Substitutions in a minibinder against a Streptomyces iron-sulfur protein

The surface that this binder covers is made mostly of loops. A stretch rich in cysteine and glycine lies toward one end, hydrophobic side chains sit in the middle, and a glutamate and an aspartate give the other end an acidic character. The patch belongs to the target, a 2Fe-2S iron-sulfur cluster-binding protein from Streptomyces violascens.

The target sequence, which may be one domain of the protein: MKVAAPQGGELGFEVECRRSGHTLQVGPEESIVEALEDAGIPIERSCREGVCGTCGTAVLDGTPDHGDTVFTADERDAGDAMMPCVSRCSSGRLVLDV

The starting design, a minibinder of 79 residues: PPTVELRARVRHYRDGRLVADETVTITAPDRPLTERDLRLIRVRAMARLWEAGLLPFEPGARYDFDVEHDGRRYTFRAQ

Computed backbone of the complex, before any changes:
């Protein structure tokens, strides 16, 4: 199954990487995982399509805009974890445990 | 942060029948696990088993998940 790269709509958003100490601006043409990789911040992943769960990441603050097919609806509603390979941000800013 | 390895057991049901019963070793925080920790452990355990060909991806299927950590047992279900 192919999943299109995440689209941030018309706006990008900010990601604070609490563990690594970086703050990134993620544009509409890239995924969070691509931005992390470009900044040299390690993140485990396998499929890049939001179907496997390997990239699952703790959300410390902010509201994810979920694009995965792996979390349950209740888990997505909790908003304390996300798949940065396909998911974005609806609050303008995320704080991730990376 | 300190981590520990633990065993995660995943049972996969199709139409009420047990079709897979697999165990994988997962790295977890060496502290009491939160609900967030358990969600991440679950999806990572399922990913490892799926990549190994031991657990098929089936949208809507039921998975029962068991983990023991520091003498405490955690069980939960995903669908």
């Amino acid at each position: 199954m192919k999943v299109a790269a995440p689209q941030g709509g018309e706006l990008g958003f900010e990601v604070e990487c609490r563990r690594s100490g970086h703050t990134l601006q993620v544009g509409p043409e890239e995924s969070i995982v691509e931005a992390l990789e470009d900044a040299g911040i390690p993140i485990e992943r396998s499929c890049r399509e939001g179907v496997c769960g390997t990239c699952g990441t703790a959300v410390l603050d902010g509201t994810p805009d979920h694009g995965d097919t792996v979390f349950t609806a209740d888990e997505r509603d909790a908003g304390d974890a996300m798949m940065p390979c396909v998911s974005r941000c609806s609050s303008g800013r995320l704080v991730l445990d990376v | 942060p300190p981590t520990v390895e633990l065993r995660a057991r995943v049972r996969h049901y199709r139409d009420g029948r047990l079709v897979a019963d697999e165990t994988v070793t997962i790295t977890a925080p060496d502290r009491p696990l939160t609900e967030r920790d358990l969600r991440l452990i679950r999806v990572r355990a399922m990913a490892r088993l799926w990549e190994a060909g031991l657990l098929p991806f089936e949208p809507g299927a039921r998975y029962d998940f068991d983990v023991e950590h520091d003498g405490r047992r955690y069980t939960f279900r995903a669908q």

The binder meets the target mainly through its first helix, where R36, R39, L40, R42, V43, R44, A47, W50 and E51 all make contact at the start. Each trial alters the best design so far, called the reference, and is compared with it. All structures and binding outcomes here are predictions from a computer model that scores the interface, and none is measured.

Trial 1 makes the substitution V43F in the middle of the binder's helix, where valine rests against target G53, V70, F71 and M83. The change is computed to be unfavorable, and the starting design remains the reference. The variant cannot be placed on the target with confidence, so its contacts are unknown. A phenyl ring suits hydrophobic neighbors chemically, but it is probably too large for this space.

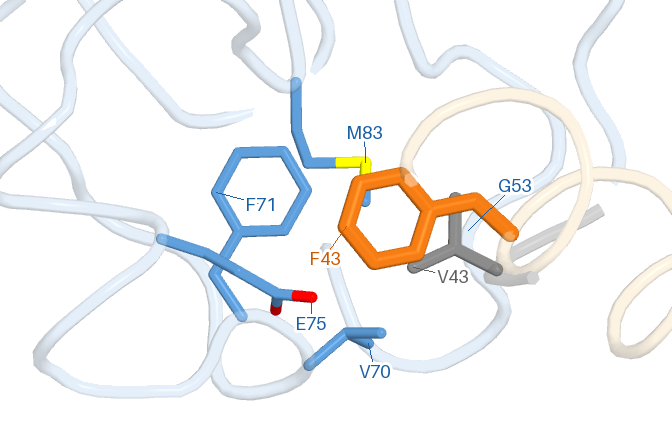
V43F is shown with target G53, V70, F71, E75 and M83, with the old side chain in gray, the new one in orange and target residues in blue. Here and below, any dashes link polar atoms that lie close in one sampled model; some don't hold up in repeat predictions, and the text doesn't count them.

Trial 2 makes M46H, one helical turn farther along, where methionine has no consistent contact with the target. The substitution is expected to enhance affinity and enters the reference. H46 hydrogen bonds to the backbone of target C52 and lies against C52 and V70, while binder A47 gains a main-chain hydrogen bond with C52. Loops often leave backbone groups free to pair, and histidine probably helps by offering one a polar partner on a compact ring.

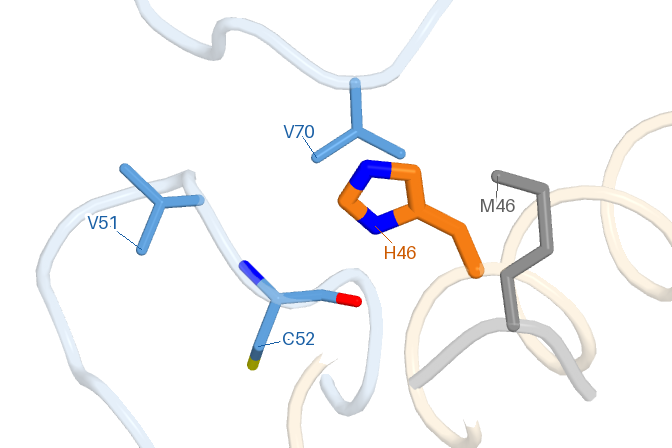
M46H is shown with target V51, C52 and V70.

Trial 3 combines R39M and R42K. Binder R39 forms a salt bridge with target D80 and touches target E75 and A78, while binder R42 forms a salt bridge with E75 and a hydrogen bond to the backbone of target V70. The pair is predicted to be very harmful and is dropped. No reliable complex emerges. Methionine removes a positive charge and lysine offers fewer hydrogen-bond donors than arginine, so either could be responsible.

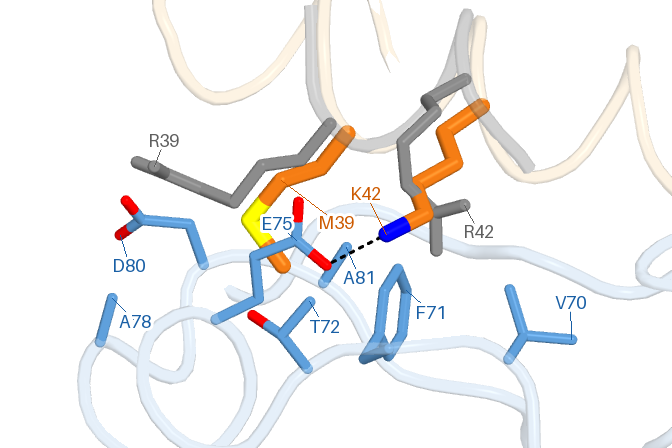
R39M and R42K are shown with target residues including V70, E75, A78 and D80.

Trial 4 makes R36K near the start of the helix, where arginine lies against target A58 and D80. This is expected to reduce affinity greatly, so R36 stays. The model finds no convincing placement for the variant. Since lysine keeps the charge, the position seems to depend on something more, perhaps arginine's reach or its flat guanidinium group.

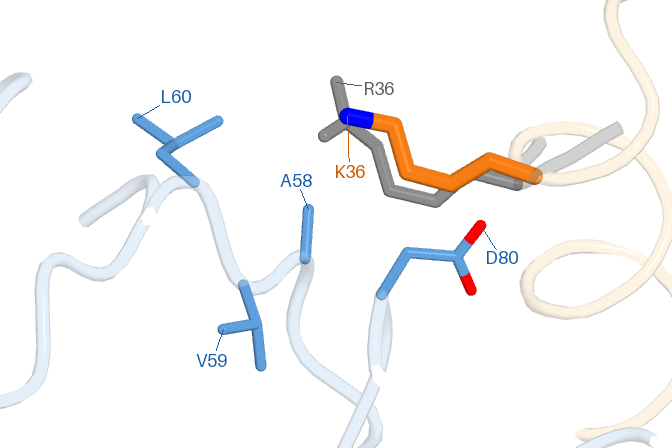
R36K is shown with target A58, V59, L60 and D80.

Trial 5 pairs R42A with L55M. R42 bonds to target E75 and the V70 backbone, whereas L55, in a binder loop, has no stable target contact. The variant is far inferior by the score and is set aside. Its bound arrangement is uncertain. Alanine can make neither of arginine's polar interactions, which makes R42A the likelier cause, though the trial does not separate the substitutions.

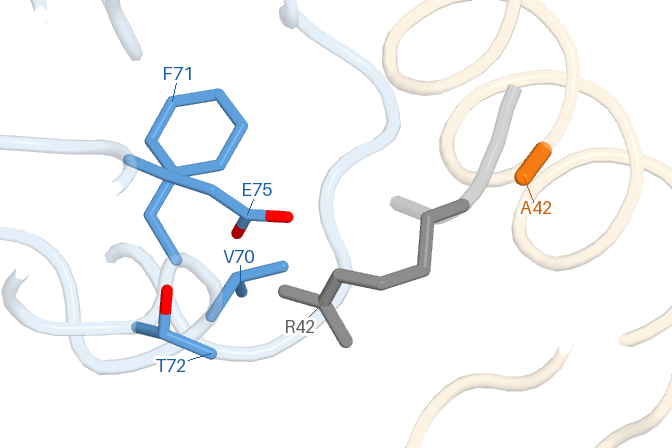
R42A is shown with target V70, F71, T72 and E75.

Trial 6 makes V43A, at a valine that now touches target V70, F71 and M83. The substitution is computed to be favorable and is carried forward. Alanine keeps only the contact with F71, so added packing cannot explain the gain. A smaller side chain may let the helix settle more comfortably, and alanine also favors a helix more than branched valine does.

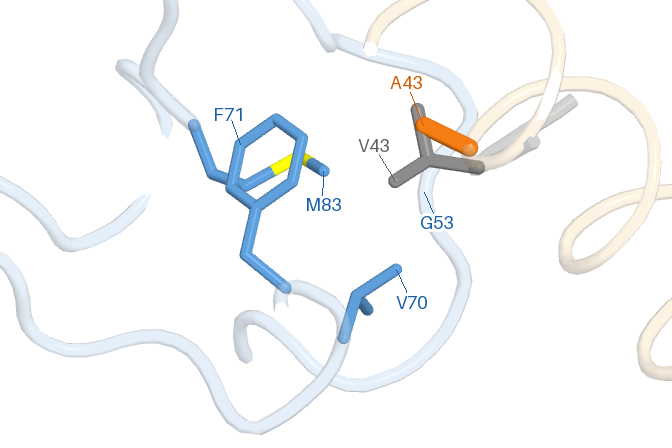
V43A is shown with target G53, V70, F71 and M83.

Trial 7 makes A43G, removing the methyl group that meets target F71. This is predicted to be strongly harmful, and alanine is retained. Glycine only grazes target G53, V70 and F71. Binder H46 loses its hydrogen bond and packing with target C52, and binder P1 leaves target R19, while binder F57 and Q79 pick up target T69 and T72, respectively. Glycine's flexibility may loosen the helix and shift how it sits, so that even distant contacts change.

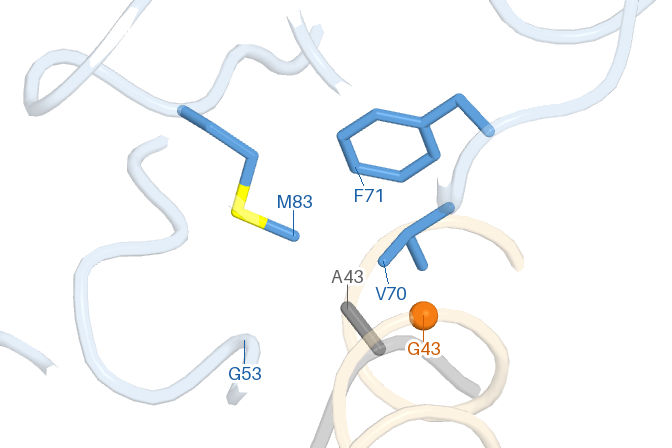
A43G is shown with target G53, V70, F71 and M83.

Trial 8 combines R44D and W50N. Binder R44 forms a salt bridge with target E44, which happens to share its number, and hydrogen bonds to the backbone of target T54 and G56. Binder W50 covers target S46, C47 and C52. The pair is expected to reduce affinity sharply and is not kept. The model gives no trustworthy complex. Aspartate could repel the target glutamate, and asparagine gives up a broad aromatic face, so both may contribute.

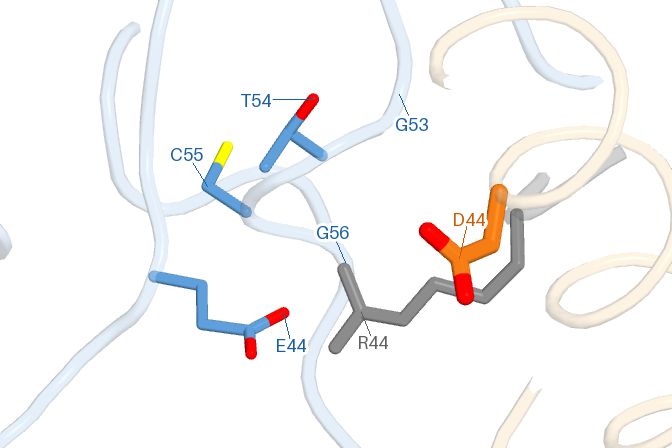
R44D is shown with target E44, G53, T54, C55 and G56, with the variant laid onto the earlier design's pose.

Trial 9 makes P1Q at the binder's amino terminus, where proline leans on target R19. The change is predicted to be harmless but of no clear benefit, and the reference stands. Glutamine only brushes R19, which suggests that this peripheral contact contributes little.

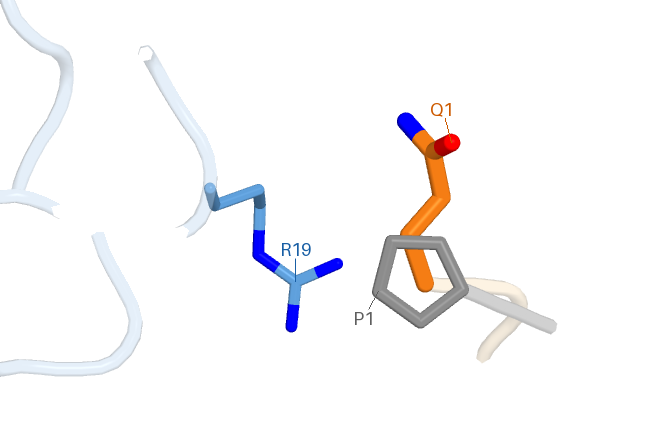
P1Q is shown with target R19.

Trial 10 brings together R36H and L55I. Binder R36 lies against target A58 and D80, and binder L55 now just reaches target V51. The result is computed to be highly unfavorable, and neither substitution is kept. H36 retains both neighbors and adds a hydrogen bond to the D80 backbone, I55 has no lasting contact, and binder F57 gains contact with target T69 and V70. These contacts do not readily explain the drop. Histidine is mostly uncharged, which may matter beside D80, but L55I cannot be excluded.

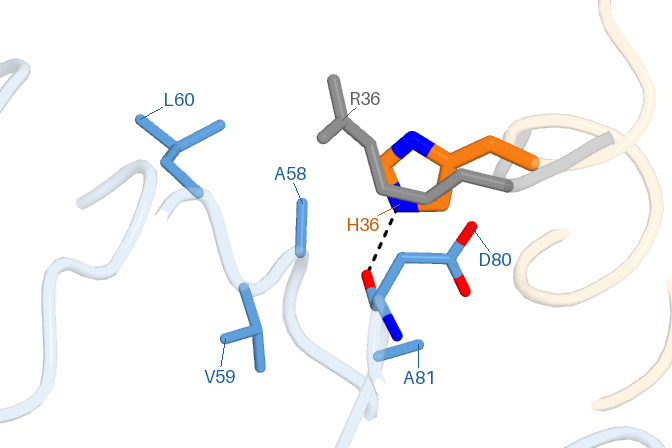
R36H is shown with target A58, V59, L60, D80 and A81.

Trial 11 makes R44V alone, replacing the arginine that pairs with target E44 and the backbone of target T54 and G56. The variant is far inferior by the score, so R44 remains. No dependable bound structure is obtained. A valine side chain can form neither salt bridges nor hydrogen bonds, and their loss probably accounts for the result.

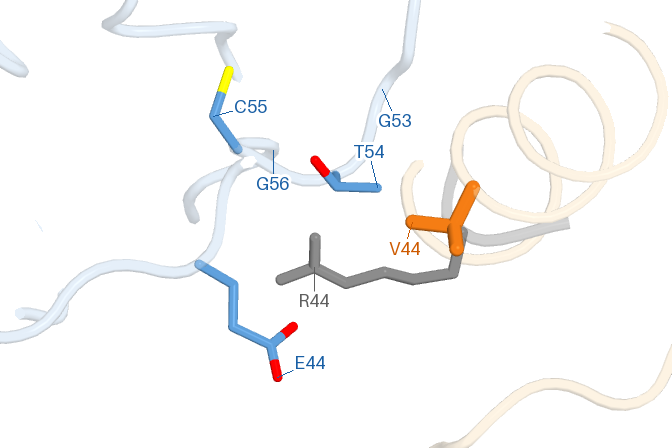
R44V is shown with target E44, G53, T54, C55 and G56.

Trial 12 makes W50H toward the end of the helix, where tryptophan spans target S46, C47 and C52. It is expected to reduce affinity, and the reference is unchanged. Histidine touches only C52. Its smaller, more polar ring probably covers too little of this loop.

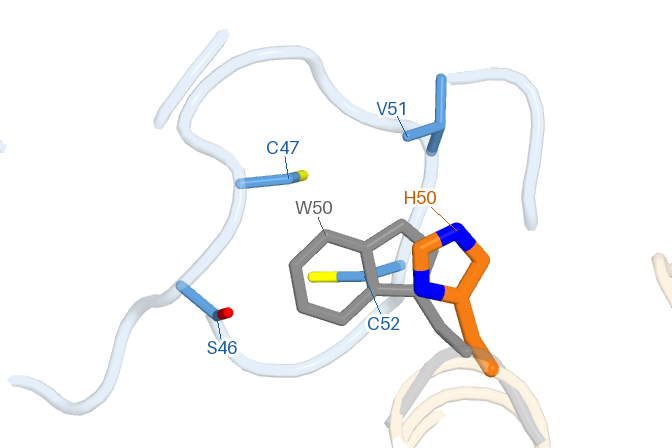
W50H is shown with target S46, C47, V51 and C52.

Trial 13 combines P1Y and A43F, at residues that touch target R19 and F71, respectively. The pair is predicted to be very harmful and is discarded. The binder's position on the target is unresolved. Crowding at position 43 is the likelier explanation, since phenylalanine there was unfavorable by itself in trial 1, although tyrosine at position 1 is not tested alone.

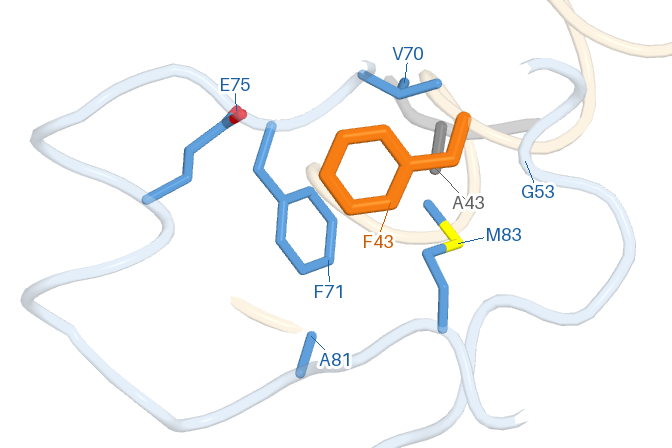
A43F is shown with target residues including G53, V70, F71 and M83.

Trial 14 pairs A43F with H46F. A43 meets target F71, while H46 contacts target C52 and V70 and hydrogen bonds to the C52 backbone. The combination is computed to be strongly unfavorable and is left behind. Again there is no reliable complex to inspect. The F46 side chain cannot supply histidine's hydrogen bond, but any cost of that is mixed with the probable crowding from F43.

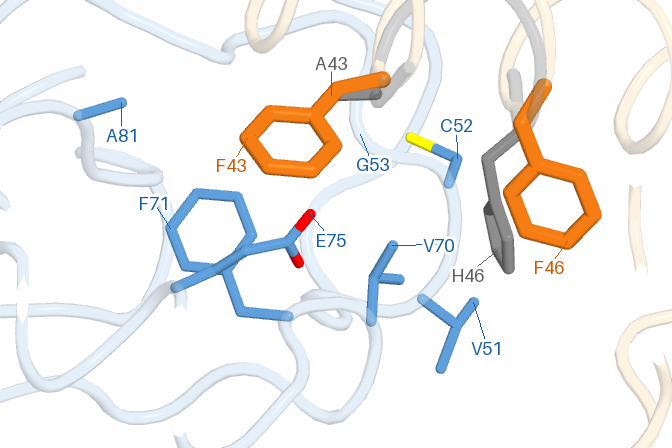
A43F and H46F are shown with target residues including C52, G53, V70 and F71.

Trial 15 makes R36H and R44E, changing the arginine beside target A58 and D80 and the one that bonds to target E44, T54 and G56. Affinity is expected to be greatly reduced, and both arginines stay. H36 touches D80 and hydrogen bonds to its backbone but loses A58, and the binder's new glutamate finds no steady partner. Binder P1 also loses target R19, and binder L40 loses target G56. Glutamate cannot donate hydrogen bonds to backbone carbonyls and may repel target E44, though R36H may share the responsibility.

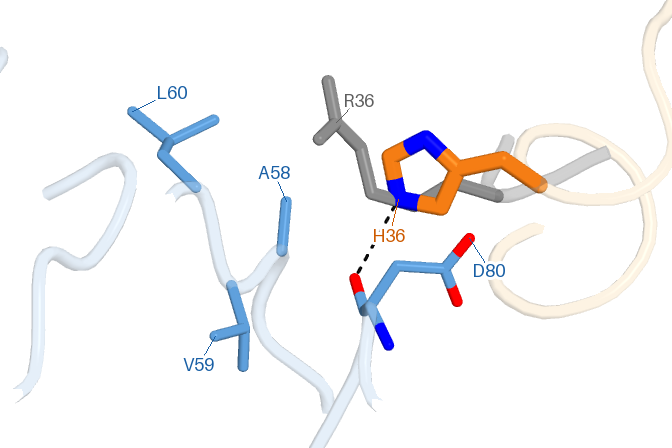
R36H is shown with target A58, V59, L60 and D80.

Trial 16 combines P1G and W50Y, changing the proline on target R19 and the tryptophan on target S46, C47 and C52. The variant is superior by the score, and both substitutions enter the reference. Y50 rests on C47 and C52, G1 has no regular contact, and binder A43 loses its contact with target F71. The contacts alone do not explain the gain. Tyrosine may fit the cysteine loop better than either tryptophan or histidine, but its effect cannot be separated from that of P1G.

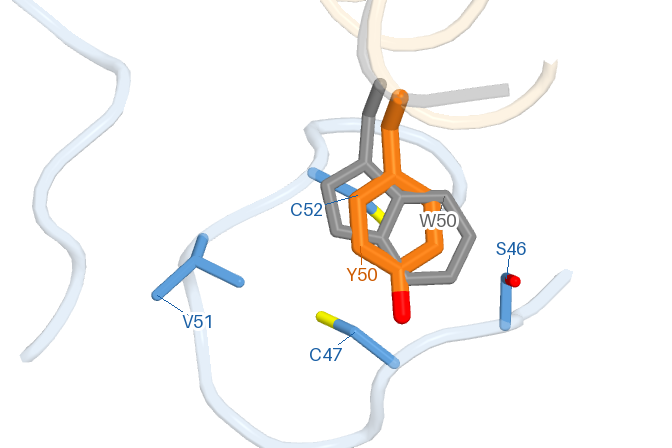
W50Y is shown with target S46, C47, V51 and C52.

Trial 17 makes H12Q in the binder's first strand, at a residue with no consistent target contact. It is predicted to be very harmful, so H12 is kept. Glutamine does not engage the target either, yet binder H46 loses its hydrogen bond to target C52 and binder Y50 loses target C47, while binder A43 regains target F71. H12 may support the fold that positions the helix, an indirect role that these contacts suggest but cannot establish.

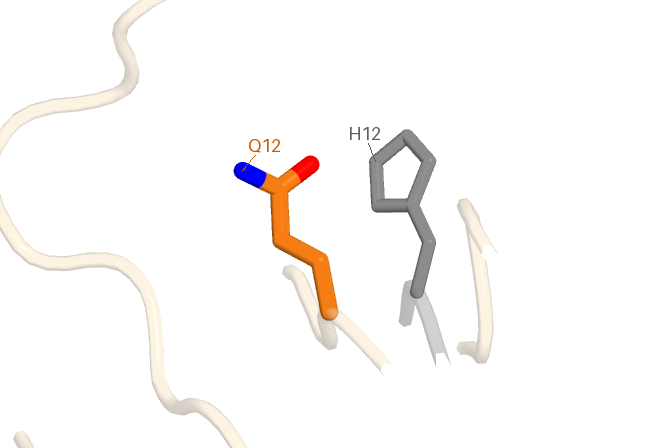
H12Q is shown with the old binder laid onto the new pose and no target residue near enough to draw.

Trial 18 makes E68A in the binder's third strand, also without a steady target contact. The change is computed to be neutral and is not carried forward. Alanine likewise stays clear of the target, and binder A43 regains target F71. The glutamate's charge appears to matter little to the modelled interface.

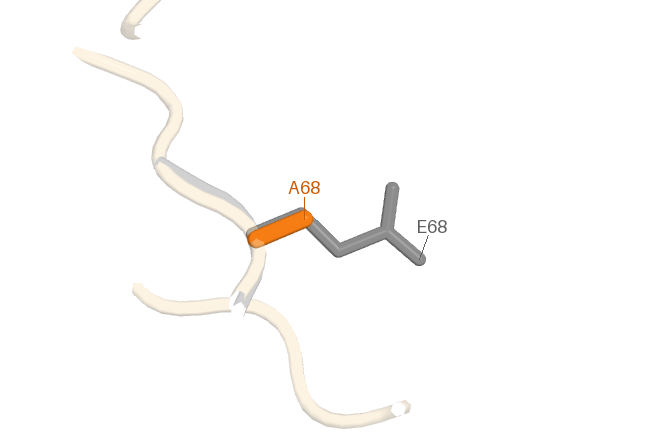
E68A is shown with no target residue close enough to draw.

Trial 19 combines V24S in the binder's second strand with A78V in its fourth, neither at a residue that regularly touches the target. The pair is predicted to be helpful and joins the reference. The new residues also lack stable target contacts, so the interface offers no direct explanation. Valine favors strands and might steady the fold, but either substitution could be responsible.

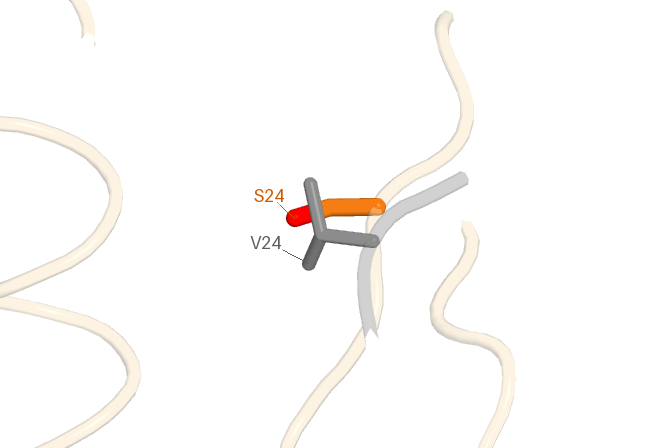
V24S is shown with no target residue close enough to draw.

The best design overall carries P1G, V24S, V43A, M46H, W50Y and A78V. It is far superior to the starting design by the score, and its interface is predicted with confidence.

Its sequence: GPTVELRARVRHYRDGRLVADETSTITAPDRPLTERDLRLIRARAHARLYEAGLLPFEPGARYDFDVEHDGRRYTFRVQ

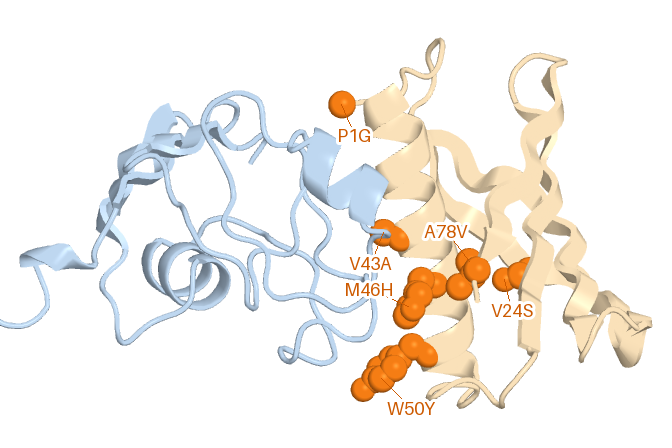
The whole final complex is shown with the target in pale blue, the binder in pale orange and the side chains that differ from the start as orange spheres.

Against this target, the predictions favor a helix with arginines facing the acidic residues and exposed backbone. Binder R36 lies on target A58 and D80, R39 pairs with target D80, and R42 pairs with target E75 and the V70 backbone. Even lysine is unfavorable at position 36, while the evidence for positions 39 and 42 comes only from combined substitutions. Arginine is also favored at binder position 44, although it is not among the final design's steady contacts, since every variant with valine or an acidic residue there is predicted to bind much less well. Among these arginines, binder L40 rests on target G56, T57, A58 and A81, but no trial tests it.

Facing the hydrophobic middle of the patch, the predictions favor alanine at binder position 43 over valine, and disfavor both bulky phenylalanine and flexible glycine. At the cysteine loop, they favor histidine at position 46, which joins the backbone of binder A47 in hydrogen bonding to target C52, and a sizeable aromatic ring at position 50 over target C47 and C52, tyrosine in the best design. The binder's terminal contact with target R19 appears dispensable. Away from the interface, the predictions favor keeping binder H12, so a residue should not be assumed free to change merely because it does not touch the target.